# Antibody Fv variants against a Ferrovibrio PAS domain-containing protein

Target, a PAS domain-containing protein from Ferrovibrio: MTGPNIGLVLDPDLNRLTPGAQDLLRHWQAGRAPNSDAALPLRAAFDPLTLRRFLGNLLIVDIERTRPGVPAQTGDSRFRYRLIGTDVVELSGRDMTGRYFEDVYDPVALAEMRYCFGWVADSRRPARVFGTFRHAHRAFMTFDALFLPVATEEAAGDAAQIIGYVEPTRS

Starting Fv, numbered sequentially along each chain: VH: EVQLLESGGGLVQPGGSLRLSCAASGFTDYYDFYNWVRQAPGKGLEWVSSIINDGKYTYYADSLKGRFTISRDNSKNTLYLQMNSLRAEDTAVYYCARVLVGLKMIWGQGTLVTVSS VL: QSVLTQPPSASGTPGQRVTISCTGTSSLIDEPFFVSWYQQLPGTAPKLLIYGDDLRPSGVPNRFSGSKSGTSASLAISGLRSEDFADYYCGTYLFILAISVFGGGTRLEIK

A model of the two together, with the target as the first chain:
Amino acid sequence: MTGPNIGLVLDPDLNRLTPGAQDLLRHWQAGRAPNSDAALPLRAAFDPLTLRRFLGNLLIVDIERTRPGVPAQTGDSRFRYRLIGTDVVELSGRDMTGRYFEDVYDPVALAEMRYCFGWVADSRRPARVFGTFRHAHRAFMTFDALFLPVATEEAAGDAAQIIGYVEPTRS
Amino acid sequence: EVQLLESGGGLVQPGGSLRLSCAASGFTDYYDFYNWVRQAPGKGLEWVSSIINDGKYTYYADSLKGRFTISRDNSKNTLYLQMNSLRAEDTAVYYCARVLVGLKMIWGQGTLVTVSS
Amino acid sequence: QSVLTQPPSASGTPGQRVTISCTGTSSLIDEPFFVSWYQQLPGTAPKLLIYGDDLRPSGVPNRFSGSKSGTSASLAISGLRSEDFADYYCGTYLFILAISVFGGGTRLEIK
Repeated sequence: MTGPNIGLVLDPDLNRLTPGAQDLLRHWQAGRAPNSDAALPLRAAFDPLTLRRFLGNLLIVDIERTRPGVPAQTGDSRFRYRLIGTDVVELSGRDMTGRYFEDVYDPVALAEMRYCFGWVADSRRPARVFGTFRHAHRAFMTFDALFLPVATEEAAGDAAQIIGYVEPTRS
Repeated sequence: EVQLLESGGGLVQPGGSLRLSCAASGFTDYYDFYNWVRQAPGKGLEWVSSIINDGKYTYYADSLKGRFTISRDNSKNTLYLQMNSLRAEDTAVYYCARVLVGLKMIWGQGTLVTVSS
Repeated sequence: QSVLTQPPSASGTPGQRVTISCTGTSSLIDEPFFVSWYQQLPGTAPKLLIYGDDLRPSGVPNRFSGSKSGTSASLAISGLRSEDFADYYCGTYLFILAISVFGGGTRLEIK
């Protein structure tokens, strides 16, 4: 069987976030440097206690760039799952932790995943992403997510990771 | 702003061949998903072909498979549609479109292909 | 065959609200799908009005709105104006089949 098929929609308007996603967005905003709309919060601002109540719905994706400063959307940049919460694994029926996107997704899904994660990384802005996901063992599932770009102290202001907060929607 | 410009349309006889070009300019990202869509006079939009991931993957409408070939020249940022064994029913305006997630298409202005004796 | 069905025409008078439907067939689609809507004014290329079922790109007036329930999507146009005379197409992407599909189009006439 082929890998998961995903249909995605990127919604940069944050007016339609779920209450849990809105709460996580507030933490992201609080982690930014004062008086700088362009600054990204550091991943370290999201300690385990802060994230604990979100954890089942989280995913964390590493962005591996060929060199600092290149756009995440380039064909040479790679995205790799660092962490996938248990509710997200159940939603898809797959634990993709540690896998690169190109090793998991068919060509069209790969293009859509790279576009959405790359857009968030390169725009340096949160986005709502919603869509469908082919479950490993069940029919298609639908979801609503918030994607958040974060930096590390080592990066030259690049988004180093994307934190996703993913909730199922009614199918 | 991304702009798409189709060319290569014209009059051709049944059984003939024609190659359409689509020059893309103004790129600001590296997303690489393009469609050819056609519209016969007085008719609706009909998807023809797609090309993605720097040309690695191509897809075709079932009724056109084997006669049309989509390709690209990445050094010129240009897409092509090679049309062979043309028939009267292939008469249409052919649009090139850049496809973003959620089927957000940015369309060129089209080029007319007329297949007639 | 199109997997999306639209009525061939619709009409309304200035100031009215009209809806245009787009219905997917369950026998050809096992997957949830997202609908985009395109406006094609006479003699021009199609132009995006709505994507992701109900999202409106910048520059599209808010009197255009989209909705979807099950396999049926709708484009609503409120406050009809004479410049809304156009053909309207729904479209989707079927990611299992890796294809783009369009409805047959709806000619909207303003009486």

All structures and effects on binding are computed estimates, untested by experiment.

## 1. Heavy-chain Ile52Leu and Val101Phe

Heavy-chain Ile52, in CDR-H2, rested against target Val108, while Val101, in CDR-H3, nestled among target Leu8, Glu112, Tyr115 and Cys116. Changing them to leucine and phenylalanine severely compromised predicted affinity. No reliable pose emerged. The ring may have been too large for the space between the target's strand and helix, though neither change was tested alone.

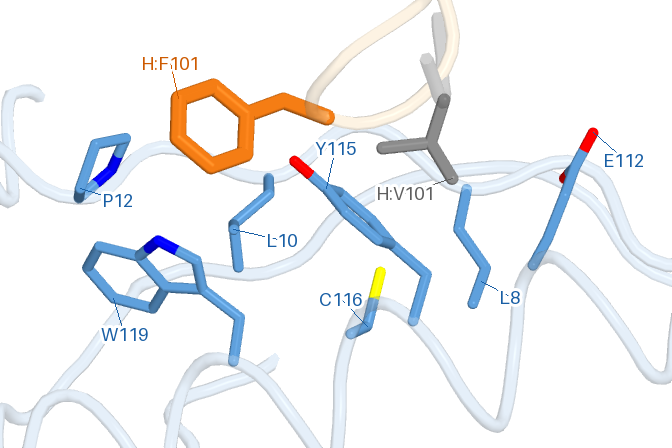
Heavy-chain Val101Phe, with the old side chain gray, the new one orange and target residues, including Leu8, Glu112 and Tyr115, blue. The close-ups each come from a single predicted structure, whose polar contacts are dashed; a bond that most other predictions lack is treated as absent in the text.

## 2. Heavy-chain Val101Phe and light-chain Pro32Gly

Val101Phe was next paired with a change at light-chain Pro32, a CDR-L1 residue lying against target Thr132, Phe140 and Thr142. Predicted binding worsened sharply, again without a dependable pose. Crowding at position 101 remained plausible, and glycine could also have made CDR-L1 too flexible.

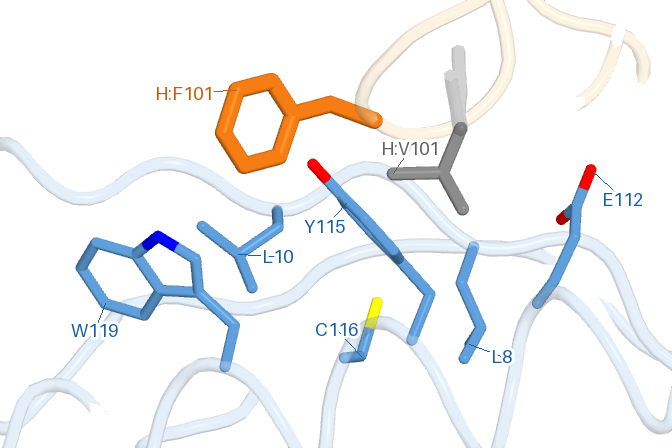
Heavy-chain Val101Phe among target Leu8, Leu10, Glu112 and Tyr115.

## 3. Heavy-chain Ile52Leu and light-chain Pro32Gly

This variant replaced the isoleucine touching target Val108 and the proline beside target Phe140. The target was expected to be bound less well than by the parent. Heavy-chain Leu52 moved against target Pro107, and light-chain Gly32 made a backbone hydrogen bond to target Thr132. That bond may have been poor compensation for proline's packing and rigidity.

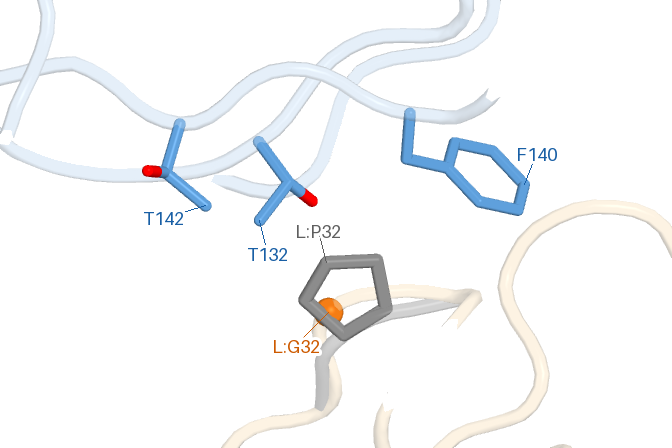
Light-chain Pro32Gly beside target Thr132, Phe140 and Thr142.

## 4. Heavy-chain Asp29Asn and Val101Phe

Heavy-chain Asp29, in CDR-H1, only grazed target Gln73 and Tyr115. With it neutralized and Val101 enlarged in its site by target Leu8, the modeled hold on the target loosened greatly. Asn29 found no lasting contact. Phe101 lay against target Leu10 and Tyr115, having left Leu8, Glu112 and Cys116, which suggested that the ring could not sit where valine had.

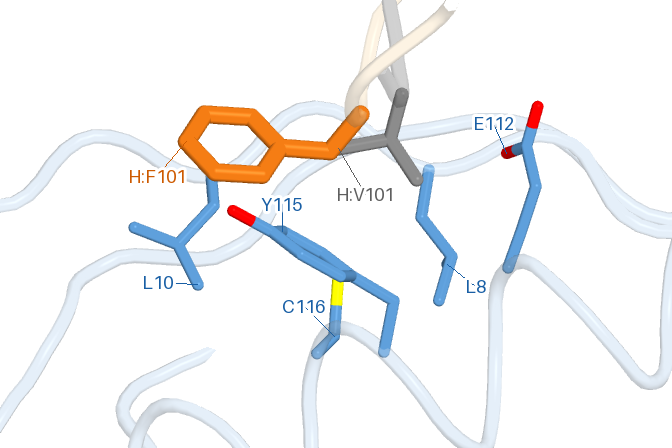
Heavy-chain Val101Phe with target Leu8, Leu10, Glu112, Tyr115 and Cys116.

## 5. Heavy-chain Ile52Leu and light-chain Ile96Ser

The change beside target Val108 was combined with one at light-chain Ile96, which leaned from CDR-L3 onto target Phe140. With both applied, predicted binding was enhanced, and this variant became the parent. Heavy-chain Leu52 still met target Val108, while light-chain Ser96 merely brushed target Asn5 and Phe140. The contacts did not explain the gain, although a small polar residue may have suited the edge of the interface.

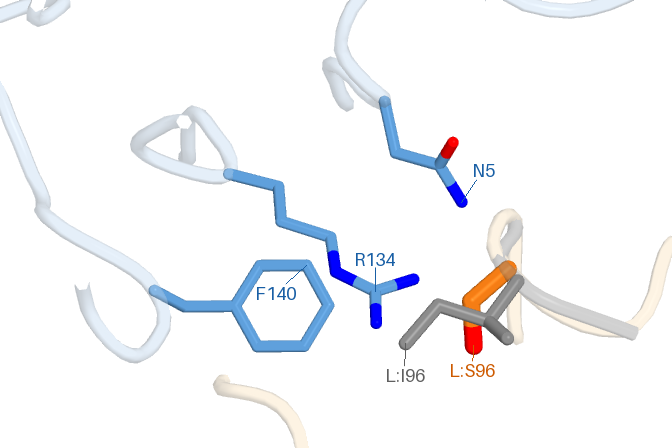
Light-chain Ile96Ser near target Asn5, Arg134 and Phe140.

## 6. Light-chain Glu31Val and Gly52Asp

Light-chain Glu31 packed against target Phe140, and Gly52, in CDR-L2, just reached target Val9 and Phe130. The two changes drastically reduced predicted affinity, leaving no trustworthy pose. Aspartate may have forced bulk and charge against a nonpolar surface, but the valine could also have contributed.

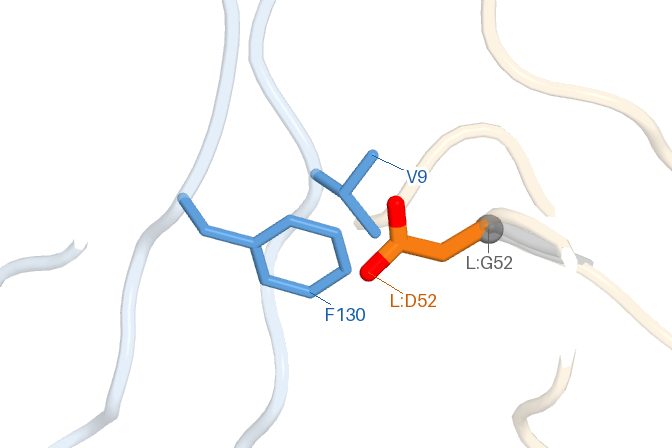
Light-chain Gly52Asp near target Val9 and Phe130, with the variant laid onto the parent's pose.

## 7. Light-chain Phe34Leu and Phe95Met

Light-chain Phe34, in CDR-L1, covered target strand residues Val9, Phe130, Gly131 and Thr132, while Phe95, in CDR-L3, lay over target Ile6 and Gly7. Modeled binding fell steeply with both rings replaced. Leu34 retained only target Val9, and Met95 turned to target Pro4, Asn5 and Phe140. Heavy-chain Val101 also lost target Leu10, and light-chain Pro32 lost target Thr142. Flat rings probably covered these glycine-containing strands better than aliphatic chains could.

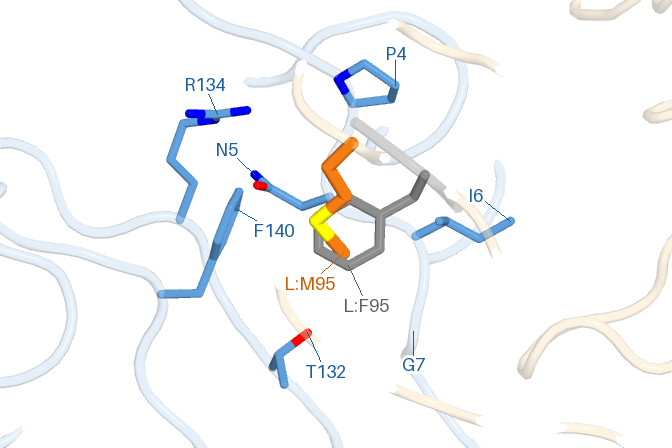
Light-chain Phe95Met near target Pro4, Asn5, Ile6, Gly7 and Phe140.

## 8. Light-chain Pro32Tyr and Tyr93Phe

Light-chain Pro32 sat against target Thr132, Phe140 and Thr142, and Tyr93, in CDR-L3, touched target Val108. After both changes, the target was predicted to be bound more weakly than by the parent. The new residues kept those partners, but light-chain Glu31 lost target Phe140, and heavy-chain Tyr30 and Val101 lost target Gly75 and Leu10, respectively. A bulkier, less constrained residue at 32 may have disturbed the fit, though the missing hydroxyl at 93 could also have mattered.

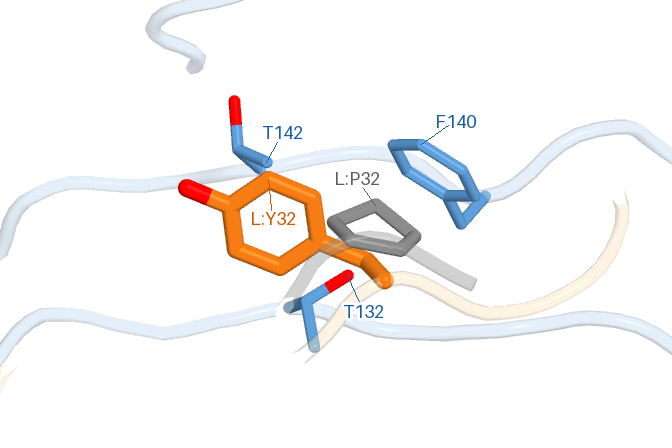
Light-chain Pro32Tyr against target Thr132, Phe140 and Thr142.

## 9. Light-chain Glu31Gln and Phe34Tyr

These changes removed the charge beside target Phe140 and added a hydroxyl to the ring over target Val9 and Gly131. The computed grip on the target became far looser. Light-chain Gln31 hydrogen-bonded to target Arg134, but Tyr34 had no stable contact and the pose shifted. Heavy-chain Tyr31 left target Ala111 for backbone hydrogen bonds to target Gln73 and Thr74, while heavy-chain Tyr30 and Leu100 lost target Gly75 and Tyr115. Phenylalanine's site may have offered neither room nor a partner for a hydroxyl.

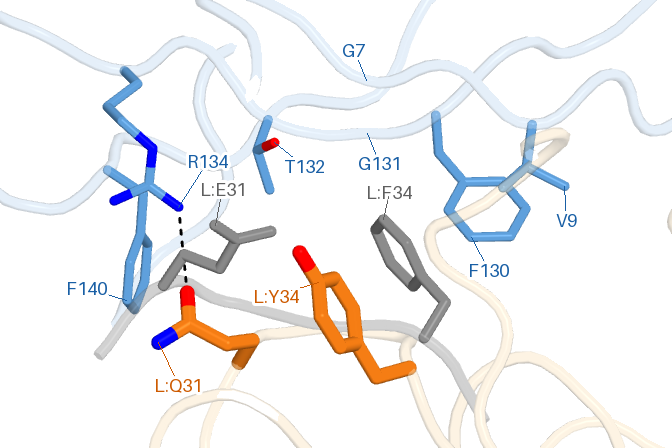
Light-chain Phe34Tyr and Glu31Gln with target Val9, Phe130, Thr132, Arg134 and Phe140.

## 10. Heavy-chain Leu52Asp and light-chain Phe34Trp

Heavy-chain Leu52 rested on target Val108, and light-chain Phe34 on the strand surface around target Gly131. With aspartate and tryptophan installed, predicted binding was greatly reduced and no convincing pose formed. Either a charge against valine or an oversized ring could have been responsible. Smaller, more polar and larger replacements for Phe34 had now all fared badly, though always alongside another change.

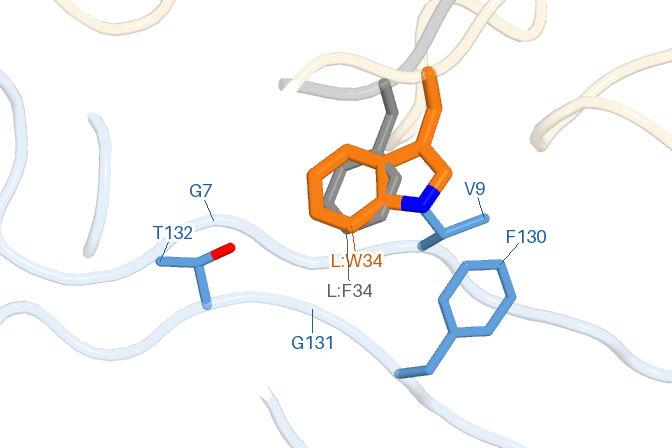
Light-chain Phe34Trp by target Val9, Phe130, Gly131 and Thr132.

## 11. Heavy-chain Gly102Asn and light-chain Tyr93Arg

Heavy-chain Gly102, in CDR-H3, made a backbone-to-backbone hydrogen bond with target Leu8, and light-chain Tyr93 touched target Val108. The pair of changes boosted predicted affinity and was carried into the new parent.

Asn102 hydrogen-bonded to the target's Leu8 backbone, packed against target Val9 and made a backbone hydrogen bond to target Glu112. Arg93 kept target Val108 and added a salt bridge to Glu112, its long chain suiting adjacent nonpolar and acidic residues. Pairing that glutamate from both chains probably outweighed heavy-chain Val101's loss of target Leu10 and Cys116, although neither change was isolated.

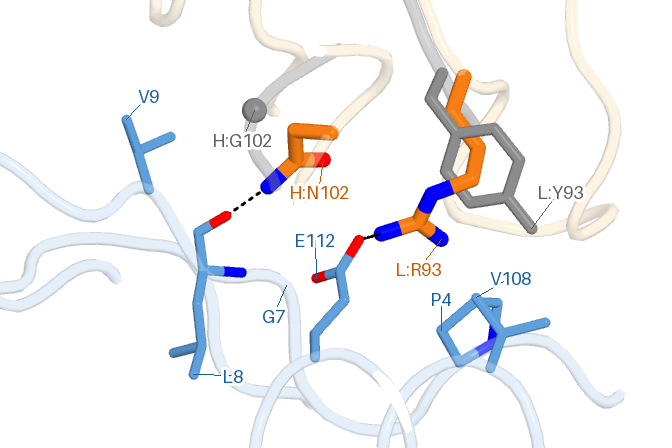
Heavy-chain Gly102Asn and light-chain Tyr93Arg around target Leu8, Val9, Val108 and Glu112.

## 12. Heavy-chain Leu52Ile and light-chain Pro32Gly

Heavy-chain Leu52, now against target Pro107 and Val108, reverted to isoleucine, and glycine replaced the light-chain proline on target Thr132, Phe140 and Thr142. Predicted binding deteriorated sharply. Ile52 kept the same partners, whereas Gly32 only skimmed Thr132 and Phe140. Losing proline was the likelier cause, given that its replacement by tyrosine had also accompanied a predicted decline.

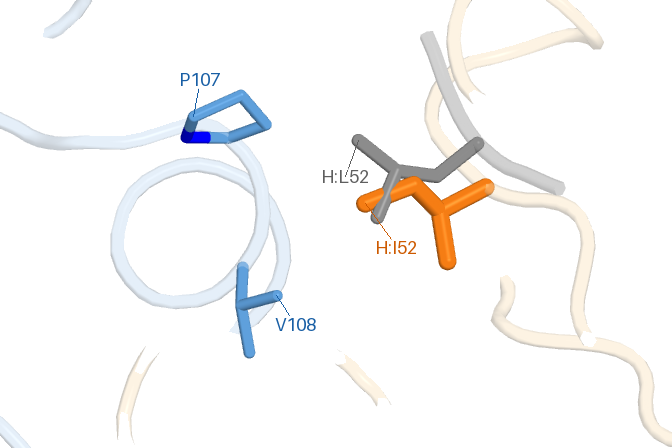
Heavy-chain Leu52Ile beside target Pro107 and Val108.

## 13. Heavy-chain Val101Phe and light-chain Asp53Asn

In this parent, heavy-chain Val101 contacted target Leu8, Val9, Glu112 and Tyr115, while light-chain Asp53, in CDR-L2, had no consistent partner. The variant was expected to bind the target less well than the parent did. Phe101 traded Leu8 for target Leu10, and heavy-chain Tyr59 reached target Val108. Since Asn53 also stayed clear of the target, a poorly fitting ring was the more probable explanation.

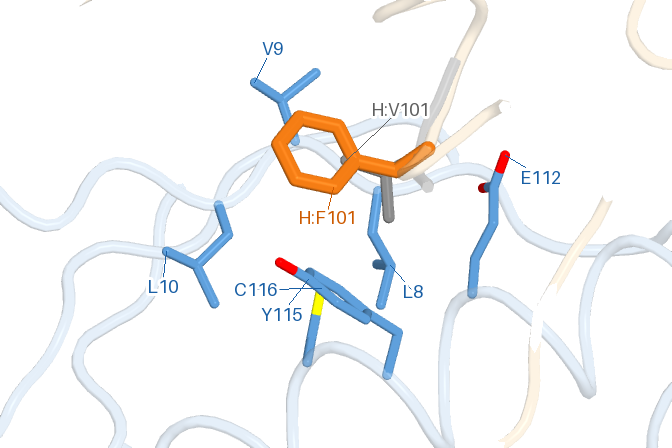
Heavy-chain Val101Phe among target Leu8, Val9, Leu10, Glu112 and Tyr115.

## 14. Heavy-chain Val101Phe and Asn102Gly

Both changes fell in CDR-H3, where Val101 packed and Asn102 hydrogen-bonded between target Leu8 and Glu112. The modeled hold on the target loosened. Phe101 settled against target Leu10, Tyr115 and Trp119, and Gly102 scarcely reached Leu8 or Glu112. Light-chain Phe95 gained target Val108 and Glu112, while light-chain Arg93 lost Val108. Shrinking its neighbor apparently did not accommodate the ring, and asparagine's hydrogen bonds were forfeited.

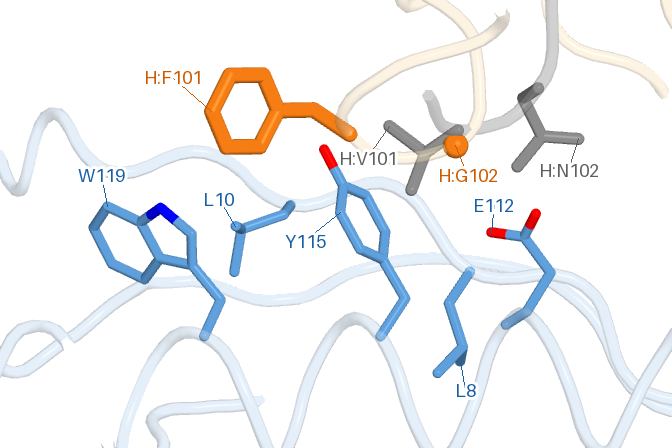
Heavy-chain Val101Phe and Asn102Gly near target Leu8, Leu10, Glu112, Tyr115 and Trp119, with the parent laid onto the new pose.

## 15. Light-chain Phe95Asp and Ser100His

Light-chain Phe95 now spanned target Asn5, Ile6, Gly7, Thr132 and Phe140, whereas Ser100, also in CDR-L3, made no persistent contact. With these changes applied, predicted binding was reduced. Asp95 formed a salt bridge with target Arg134, His100 remained unengaged, and heavy-chain Asn102 lost target Val9. The ion pair probably could not replace the ring's broad coverage.

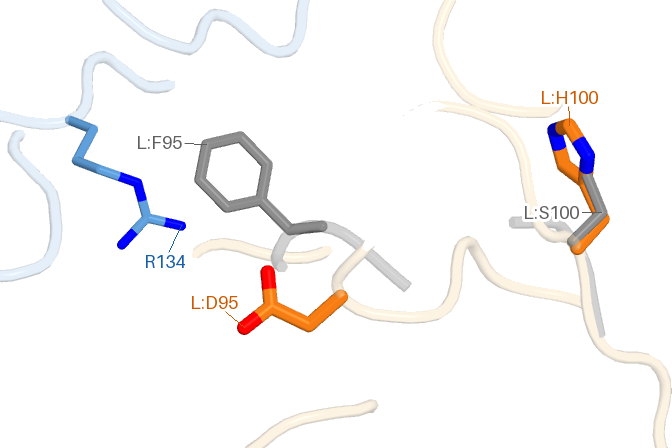
Light-chain Phe95Asp and Ser100His with target Arg134, the parent laid onto the new pose.

## 16. Heavy-chain Leu100Gly and light-chain Arg93Leu

Heavy-chain Leu100, in CDR-H3, rested on target Tyr115, and light-chain Arg93 engaged target Val108 and Glu112. Replacing both heavily compromised predicted affinity, and no credible pose remained. Glycine could not supply the packing, nor leucine the salt bridge, so the Fv probably lost support at both sites on the target helix.

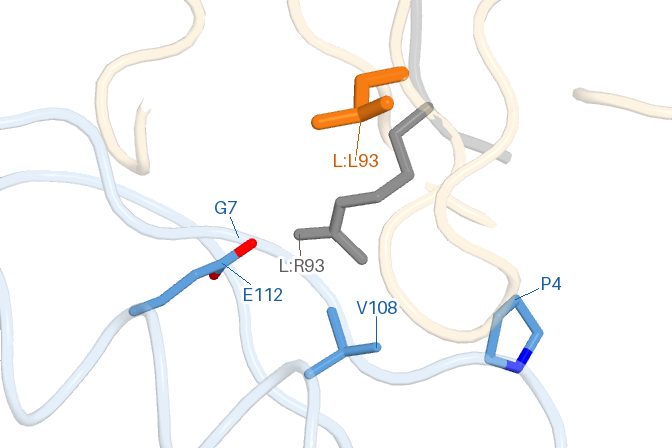
Light-chain Arg93Leu near target Val108 and Glu112.

## The resulting design

Variant 11 was the best overall, with a confidently modeled interface and far stronger predicted binding than the starting Fv. It carried heavy-chain Ile52Leu and Gly102Asn with light-chain Tyr93Arg and Ile96Ser.

Final sequence: VH: EVQLLESGGGLVQPGGSLRLSCAASGFTDYYDFYNWVRQAPGKGLEWVSSILNDGKYTYYADSLKGRFTISRDNSKNTLYLQMNSLRAEDTAVYYCARVLVNLKMIWGQGTLVTVSS VL: QSVLTQPPSASGTPGQRVTISCTGTSSLIDEPFFVSWYQQLPGTAPKLLIYGDDLRPSGVPNRFSGSKSGTSASLAISGLRSEDFADYYCGTRLFSLAISVFGGGTRLEIK

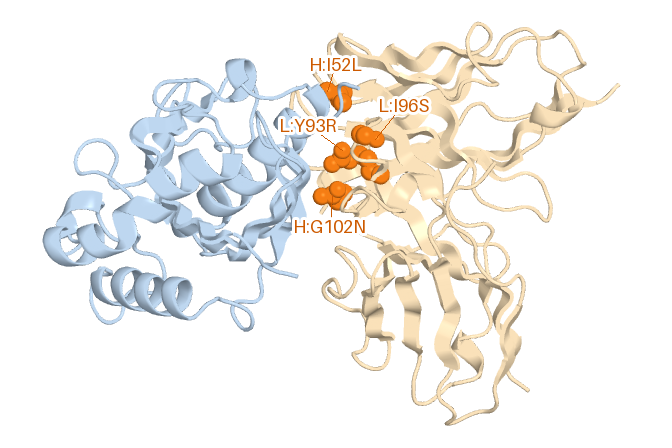
The final complex, with the target pale blue, the binder pale orange and side chains differing from the start as orange spheres.

## What the predictions favored

Along the target helix, the predictions favored compact nonpolar side chains: heavy-chain Leu52 on target Pro107 and Val108, Leu100 on target Tyr115, and Val101 between that helix and the Leu8 strand. They also favored polar partners for target Glu112, supplied by light-chain Arg93 and heavy-chain Asn102, the latter also bonding to the target's Leu8 backbone.

On the target's strands and nearby Phe140, they favored phenylalanine at light-chain 34 and 95 and a rigid proline at 32, while a small serine sufficed at 96. Light-chain Asp54's salt bridge to target Arg16 was present in both the starting and final designs but went untested.

Since changes always came in pairs, individual preferences remained inferences. The predictions argued against a large ring at heavy-chain 101, any tested replacement of light-chain Pro32 or Phe34, and acidic residues facing nonpolar target surfaces. New polar contacts with target Arg134 did not rescue variants that had given up aromatic packing.